The target is a cytoplasmic protein from Stappiaceae, possibly just one domain of it.

Target sequence: MNPDAVVAAHKLSTRQRQRYQNDTQVGCFYCEAVFLAKEIEEWCNEIGEREVTAMCPRCGIDSVISIQEVAELGVSGEEFPKLLKAMSRRWFRQ

Starting minibinder: GAEYYRVRLPDGSFREIIVSKRKNSYNVLVRILGANPVETGRRDVSRLRAIGIKVPDPDDLGRIVVPAKSLEELRRVIRALQQ

Here is the predicted structure of the unmutated complex.
């Protein structure tokens, strides 16, 4: 997996609320689950903004990214699960 | 939902502790809302490791994830983070 994408995709894991639609395809890079954004039940805070960052509905960690946004980094939909695994290793040392 | 705890830090920032219950365990997410989140997160990790909690390094935003396998372990983690 391209290490630049692992770092760049991490920056997309905050303040997603205005960028996601209900049918946005997303995944968690802590537990590697894939789901639709409408399944997100809780949003945590950022400095200056309340309830803007997605929390994974499966594990509760604020580690959610979208397939559509990482496509702009050159990661195909088929590569998305590999990106989640690489990010899990990089950011959570698994 | 998640249960939230907030601790005011001496520099005016906050440690926000978010507990998500899983079937037989808990995930504790720790976020620093304020200045120096990475340095503060590293100190928090060091304190947790000193009492025997296995925890990875913080990410580039100073966020920490602590999985807890029991309510007793969860209470130890929360107590350590509220000091």
């Amino acid at each position: 997996m391209n290490p630049d994408a692992v770092v760049a995709a991490h920056k997309l894991s905050t303040r997603q609320r205005q960028r996601y639609q209900n049918d946005t395809q997303v995944g968690c890079f802590y537990c590697e689950a894939v789901f639709l954004a409408k399944e997100i039940e809780e949003w945590c805070n950022e400095i200056g903004e309340r309830e803007v960052t997605a929390m994974c509905p499966r594990c509760g960690i604020d580690s959610v990214i979208s397939i559509q946004e990482v496509a702009e980094l050159g990661v195909s939909g088929e590569e998305f699960p590999k990106l989640l695994k690489a990010m899990s290793r990089r950011w959570f040392r698994q | 939902g998640a249960e939230y705890y907030r601790v005011r830090l001496p520099d005016g920032s906050f440690r926000e502790i978010i507990v998500s219950k899983r079937k037989n365990s808990y995930n504790v997410l720790v976020r620093i809302l304020g200045a120096n989140p990475v340095e503060t997160g590293r100190r928090d990790v060091s304190r947790l490791r000193a009492i025997g909690i296995k925890v990875p390094d913080p990410d580039d935003l100073g966020r920490i994830v602590v999985p807890a396998k029991s309510l007793e372990e969860l209470r130890r983690v929360i107590r350590a983070l509220q000091q």

All structures and outcomes here come from a structure prediction model, and real binding may differ.

## Round 1: position 2

A2G in the binder gives a large predicted loss. A2 hydrogen bonds to the target's E42 through its backbone, while the variant has no reliable pose. Glycine could make the same bond, so its extra flexibility may be the problem.

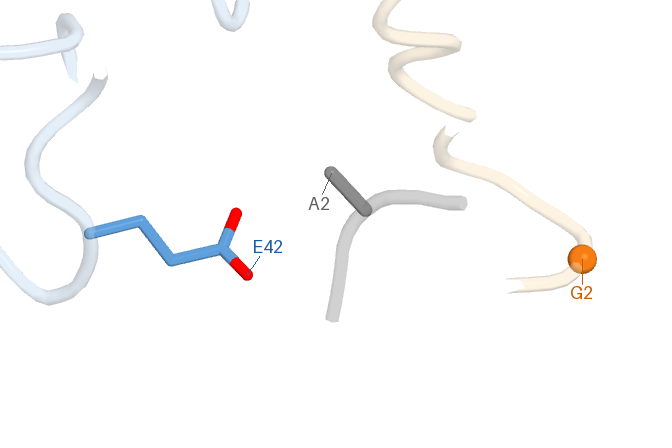
A2G overlaid on the earlier pose near E42, with the old side chain gray, the new one orange and target residues blue. The close-ups each come from a single predicted structure, whose polar contacts are dashed; the text follows the consensus of the predictions, so the two can differ.

## Round 2: position 29

L29N is a predicted gain and becomes the working design. Leucine rests against the target's I61 and D62, whereas asparagine hydrogen bonds to D62. An amide is plausibly a better neighbor for that carboxylate than a hydrocarbon is. The binder's D59 also picks up contact with target W91, and its R63 bonds to the backbone of target S13.

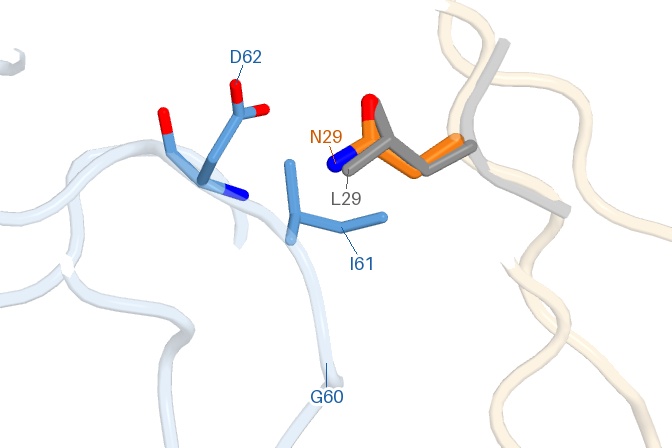
L29N beside target G60, I61 and D62.

## Round 3: position 4

Y4D brings a large predicted loss. Y4 has no consistent contact to give up, yet with aspartate the model cannot place the binder confidently. Repulsion is one possibility, since the nearby stretch of target is rich in glutamate.

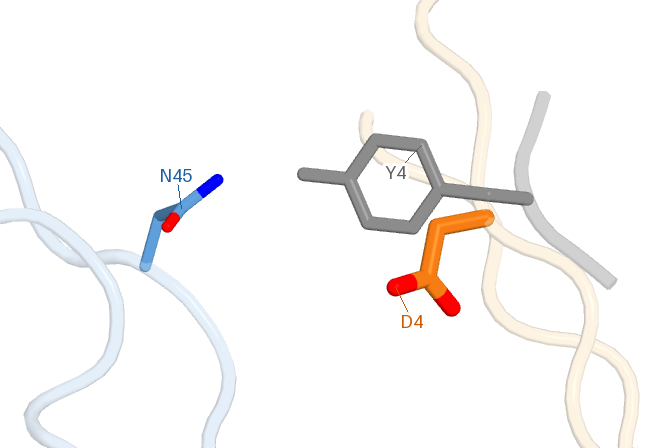
Y4D overlaid on the earlier pose near target N45.

## Round 4: positions 16, 18 and 31

Together, E16R, I18A and R31Y produce a large predicted loss, with no dependable pose. In the working design, E16 hydrogen bonds to target N45 and I18 leans on target M55. R31 touches the target's C44, bonds to its N45 backbone and forms salt bridges with its E46 and D62. Tyrosine cannot replace those charge pairs, though any of the swaps could contribute.

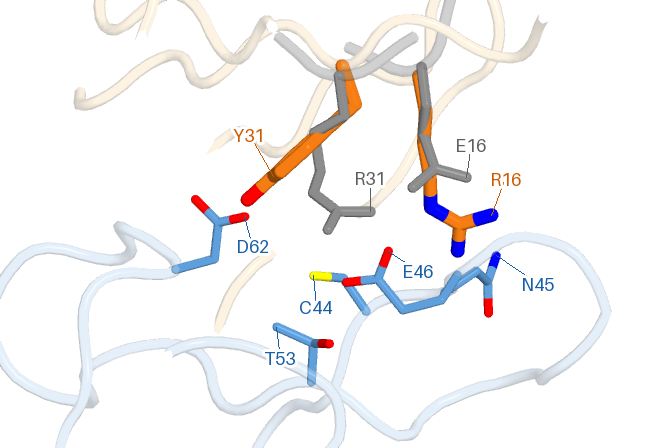
R31Y and E16R overlaid on the earlier pose near target C44, N45, E46 and D62.

## Round 5: position 61

L61R comes out as a large predicted loss. The binder's L61 lies against target H10, and with arginine there the pose becomes uncertain. Arginine is long enough to keep such a contact, so the contacts leave this result unexplained.

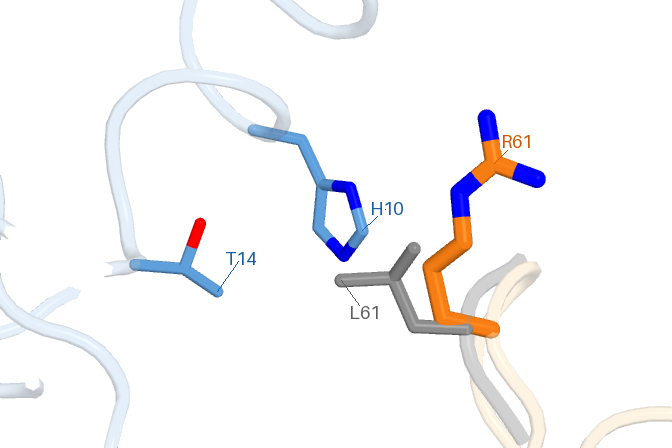
L61R overlaid on the earlier pose near target H10 and T14.

## Round 6: positions 16, 29 and 63

For E16D, N29T and R63Q, the result is a large predicted loss, and no convincing complex forms. Each swap shortens a side chain that bonds to the target: E16 to N45, N29 to D62, and R63 to H10, S13 and D62. Glutamine also forfeits the salt bridge to D62. Weakening two partners of that aspartate at once may be especially costly.

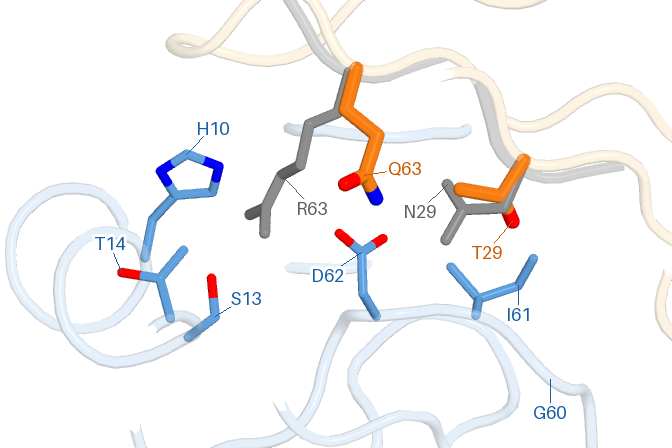
R63Q and N29T overlaid on the earlier pose near target H10, S13 and D62.

## Round 7: positions 16, 29 and 33

E16Q, N29L and L33D add up to a large predicted loss. They alter the residues that bond to target N45, bond to target D62 and touch target E46, respectively, and the variant has no trustworthy pose. Leucine at 29 undoes the round 2 gain, but the starting design docks with it, so it probably isn't the whole explanation.

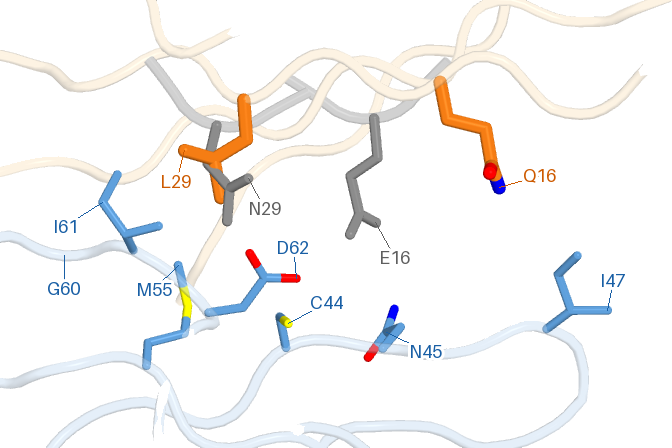
N29L and E16Q near target N45, I61 and D62.

## Round 8: positions 27, 31 and 63

The combination N27Q, R31K and R63E scores as a large predicted loss, leaving the binder's placement unresolved. N27 bonds to the target's C59 backbone and touches its I61, a fit that a longer amide may miss. Lysine keeps the charge of R31 but has fewer ways to bridge several partners. R63E puts an acid where a salt bridge to target D62 was, making it a likely but unisolated culprit.

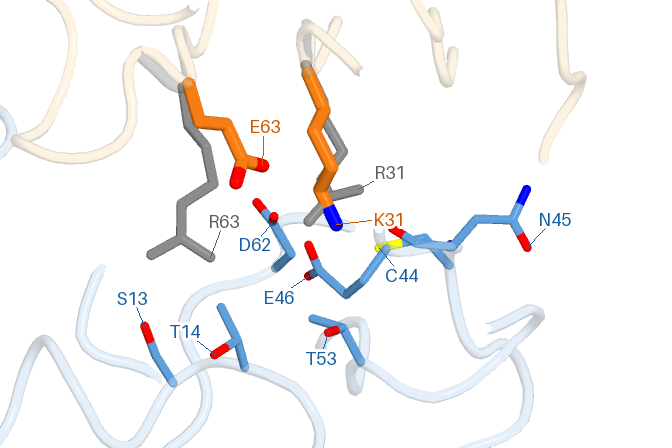
R63E and R31K overlaid on the earlier pose near target S13, N45, E46 and D62.

## Round 9: positions 4, 20 and 33

Y4R, S20T and L33D deliver a predicted gain, and all three enter the working design. Where tyrosine had no lasting contact, R4 bonds to the target's W43 backbone and forms a salt bridge with its E51. S20 only grazed the target, while T20, with its extra methyl, settles against C59 and G60. D33 gives up leucine's contact with target E46 and just brushes I47. Arginine's charge match fits the opposite result with Y4D, although the credit cannot be divided.

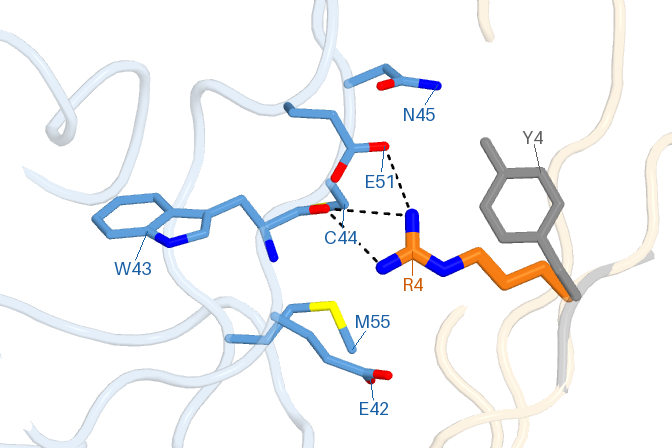
Y4R with target E42, W43, N45 and E51.

## Round 10: positions 6, 22 and 60

With R6W, R22F and D60V comes a large predicted loss. W6 removes a like-charge pairing with target R50 but finds no contact of its own. F22 keeps arginine's contact with target C59 and adds R58, and V60 sits on target W91 as aspartate did. These changes look harmless, but binder D59 loses W91 and binder R63 loses the S13 backbone, suggesting an indirect cost.

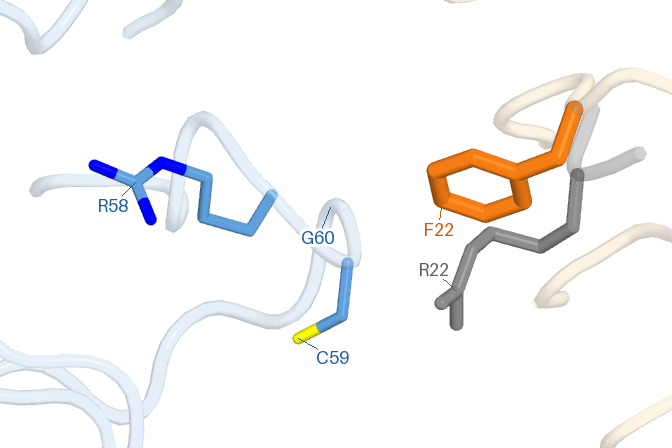
R22F beside target R58, C59 and G60.

## Round 11: position 29

On its own, N29L causes a large predicted loss. Leucine lies against target I61 and D62 but cannot hydrogen bond to the aspartate, and the binder's P56 loses its contact with target F92. This mirrors round 2 and supports a polar side chain here.

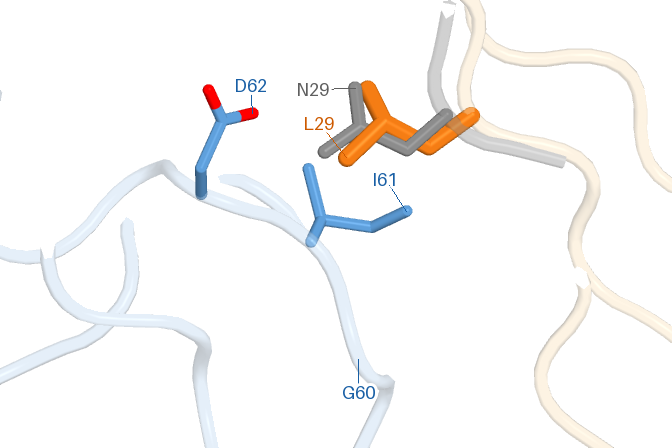
N29L beside target G60, I61 and D62.

## Round 12: positions 3, 4 and 29

A large predicted loss follows from E3Q, R4H and N29L. Position 3 makes no regular contact either way. H4 bonds to target E42 but gives up arginine's links to W43 and E51, and L29 again drops the bond to D62. The binder's P56, D59 and R63 also lose contacts. Since N29L is costly alone, this says little about histidine.

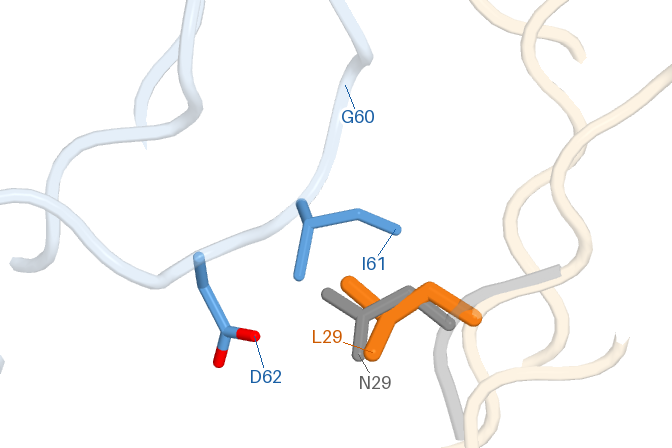
N29L, one of this round's swaps, with target G60, I61 and D62.

## Round 13: position 68

A68V registers a large predicted loss. Neither residue has a persistent target contact, yet binder R31 lets go of target N45 and E46, and binder P56 leaves target F92. The bulkier valine may disturb the binder's own packing, though the contacts don't show how.

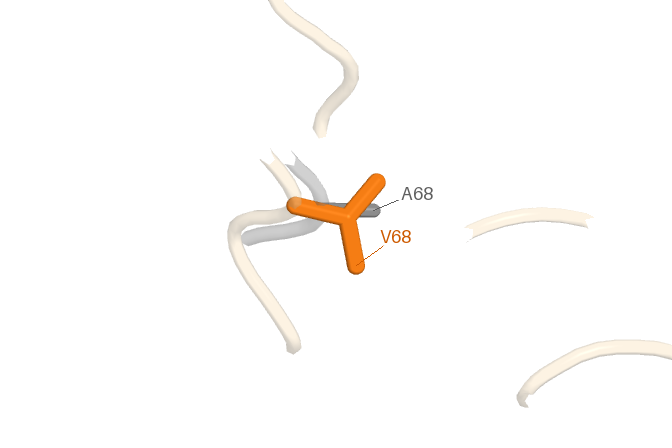
A68V, with no target residue close enough to draw.

## Round 14: positions 49, 59 and 63

R49Y, D59E and R63Q end in a large predicted loss, without a credible pose. The binder's R49 is not a regular part of the interface. Its D59 bonds to target H10 and touches W91, a spacing that glutamate may overshoot. R63Q again removes a salt bridge to target D62, which is suggestive, but it has company here as in round 6.

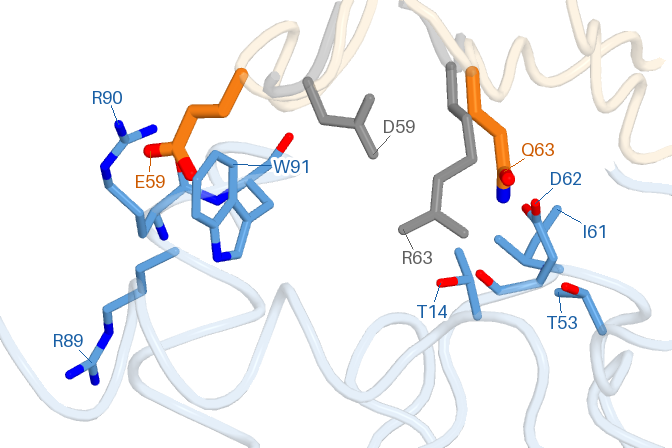
R63Q and D59E overlaid on the earlier pose near target T14, D62 and W91.

## Round 15: position 56

Swapping in P56D leads to a large predicted loss. Proline rests on target F92, while aspartate holds no contact and the whole pose shifts. Binder R22 comes off target C59, and binder R31 off N45 and E46. Proline likely supplies both a rigid loop and a nonpolar surface for the aromatic ring.

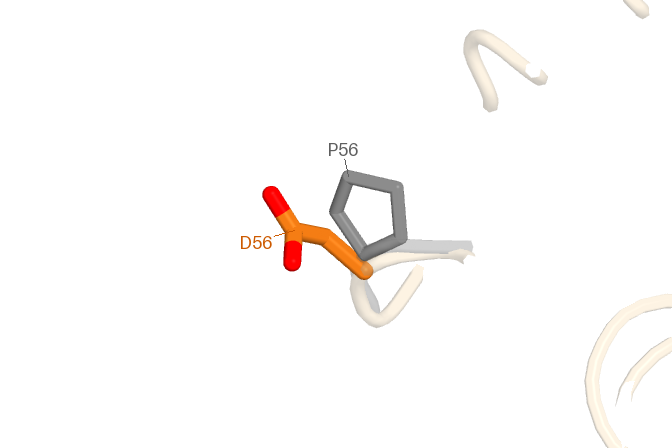
P56D, with the old binder overlaid on the new pose and no target residue close enough to draw.

## Round 16: positions 2, 57 and 61

A2S, D57L and L61R yield a predicted gain and are carried forward. S2 keeps the backbone bond to target E42 and adds one through its hydroxyl. L57 trades aspartate's salt bridge with target R93 for contact with Q94. R61 still lies on target H10 and now bonds to its backbone. Binder R63 moves onto F92 and releases H10 and S13, while binder R31 leaves C44. L61R was a large loss alone in round 5, so its effect appears to depend on the surrounding swaps.

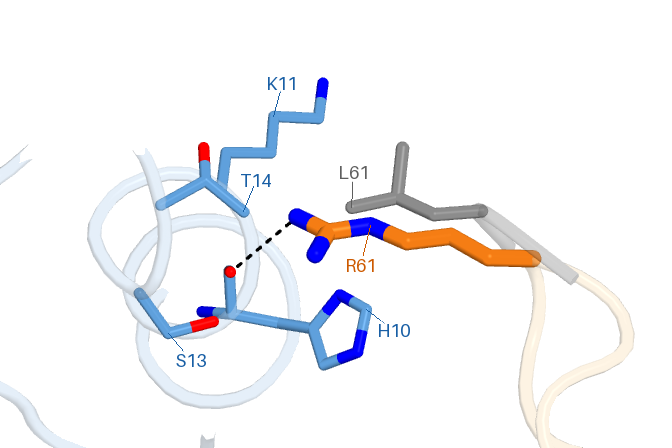
L61R with target H10, K11, S13 and T14.

## Round 17: position 63

R63G amounts to a large predicted loss. Arginine forms a salt bridge with target D62 and lies against F92. Glycine can do neither, may loosen the strand, and leaves no well-defined pose. This single swap supports the earlier suspicion that R63 matters.

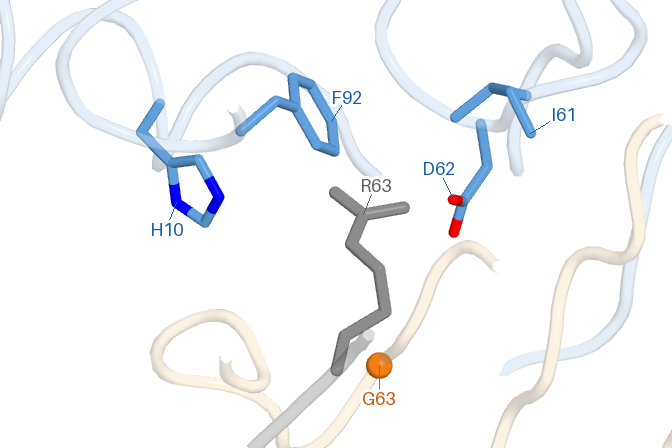
R63G near target H10, I61, D62 and F92.

## Round 18: positions 29, 36 and 58

Combining N29L, N36D and P58N results in a large predicted loss. L29 again lacks the bond to target D62, position 36 stays out of contact, and N58 only skims target W91, which proline did not reliably reach. The binder's I18, R31 and R63 gain some packing, but R4 loses a salt bridge with target E42, N27 leaves I61 and R63 leaves F92. N29L is the likeliest cause, given round 11.

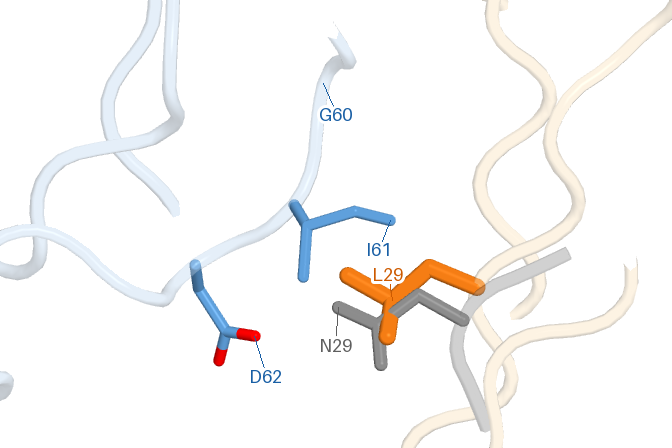
N29L from this combination, next to target G60, I61 and D62.

## What the target wants

The best design comes from round 16 and carries A2S, Y4R, S20T, L29N, L33D, D57L and L61R. It is a large predicted gain over the start, with a confidently modelled interface.

Final sequence: GSERYRVRLPDGSFREIIVTKRKNSYNVNVRIDGANPVETGRRDVSRLRAIGIKVPLPDDRGRIVVPAKSLEELRRVIRALQQ

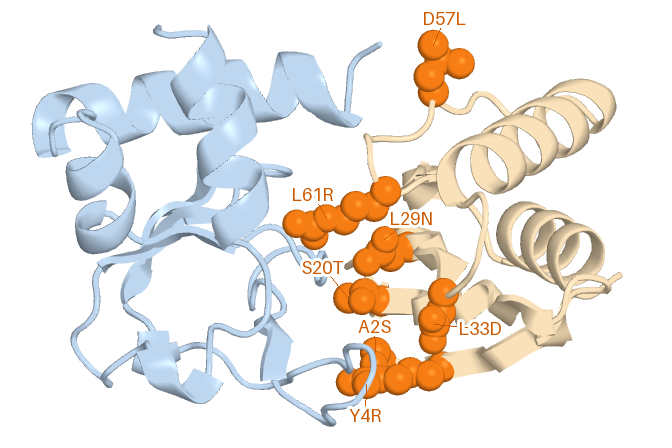
The final complex, with the target pale blue, the binder pale orange and the side chains changed from the start as orange spheres.

The predictions favor hydrogen bond donors and positive charge facing the target's acids. Target D62 is central, held by the binder's N29, R31 and R63, and single swaps support both asparagine at 29 and arginine at 63. R31 also reaches target E46. Arginine at 4 pairs with target E42 and E51, and serine at 2 adds a bond to E42, though both arrived in combinations.

Around that core, the model favors close packing. The binder's T20, R22 and N27 cover the target's C59 to I61 loop, and its V65 offers a nonpolar surface to target Y30, I61 and F92. In the binder's loop, P56 rests on target F92, D59 and D60 meet W91, and D59 and R61 bond to H10.

The predictions argue against glycine at 2 or 63, aspartate at 4 or 56, leucine at 29, and valine at 68, even though that last position sits outside the interface.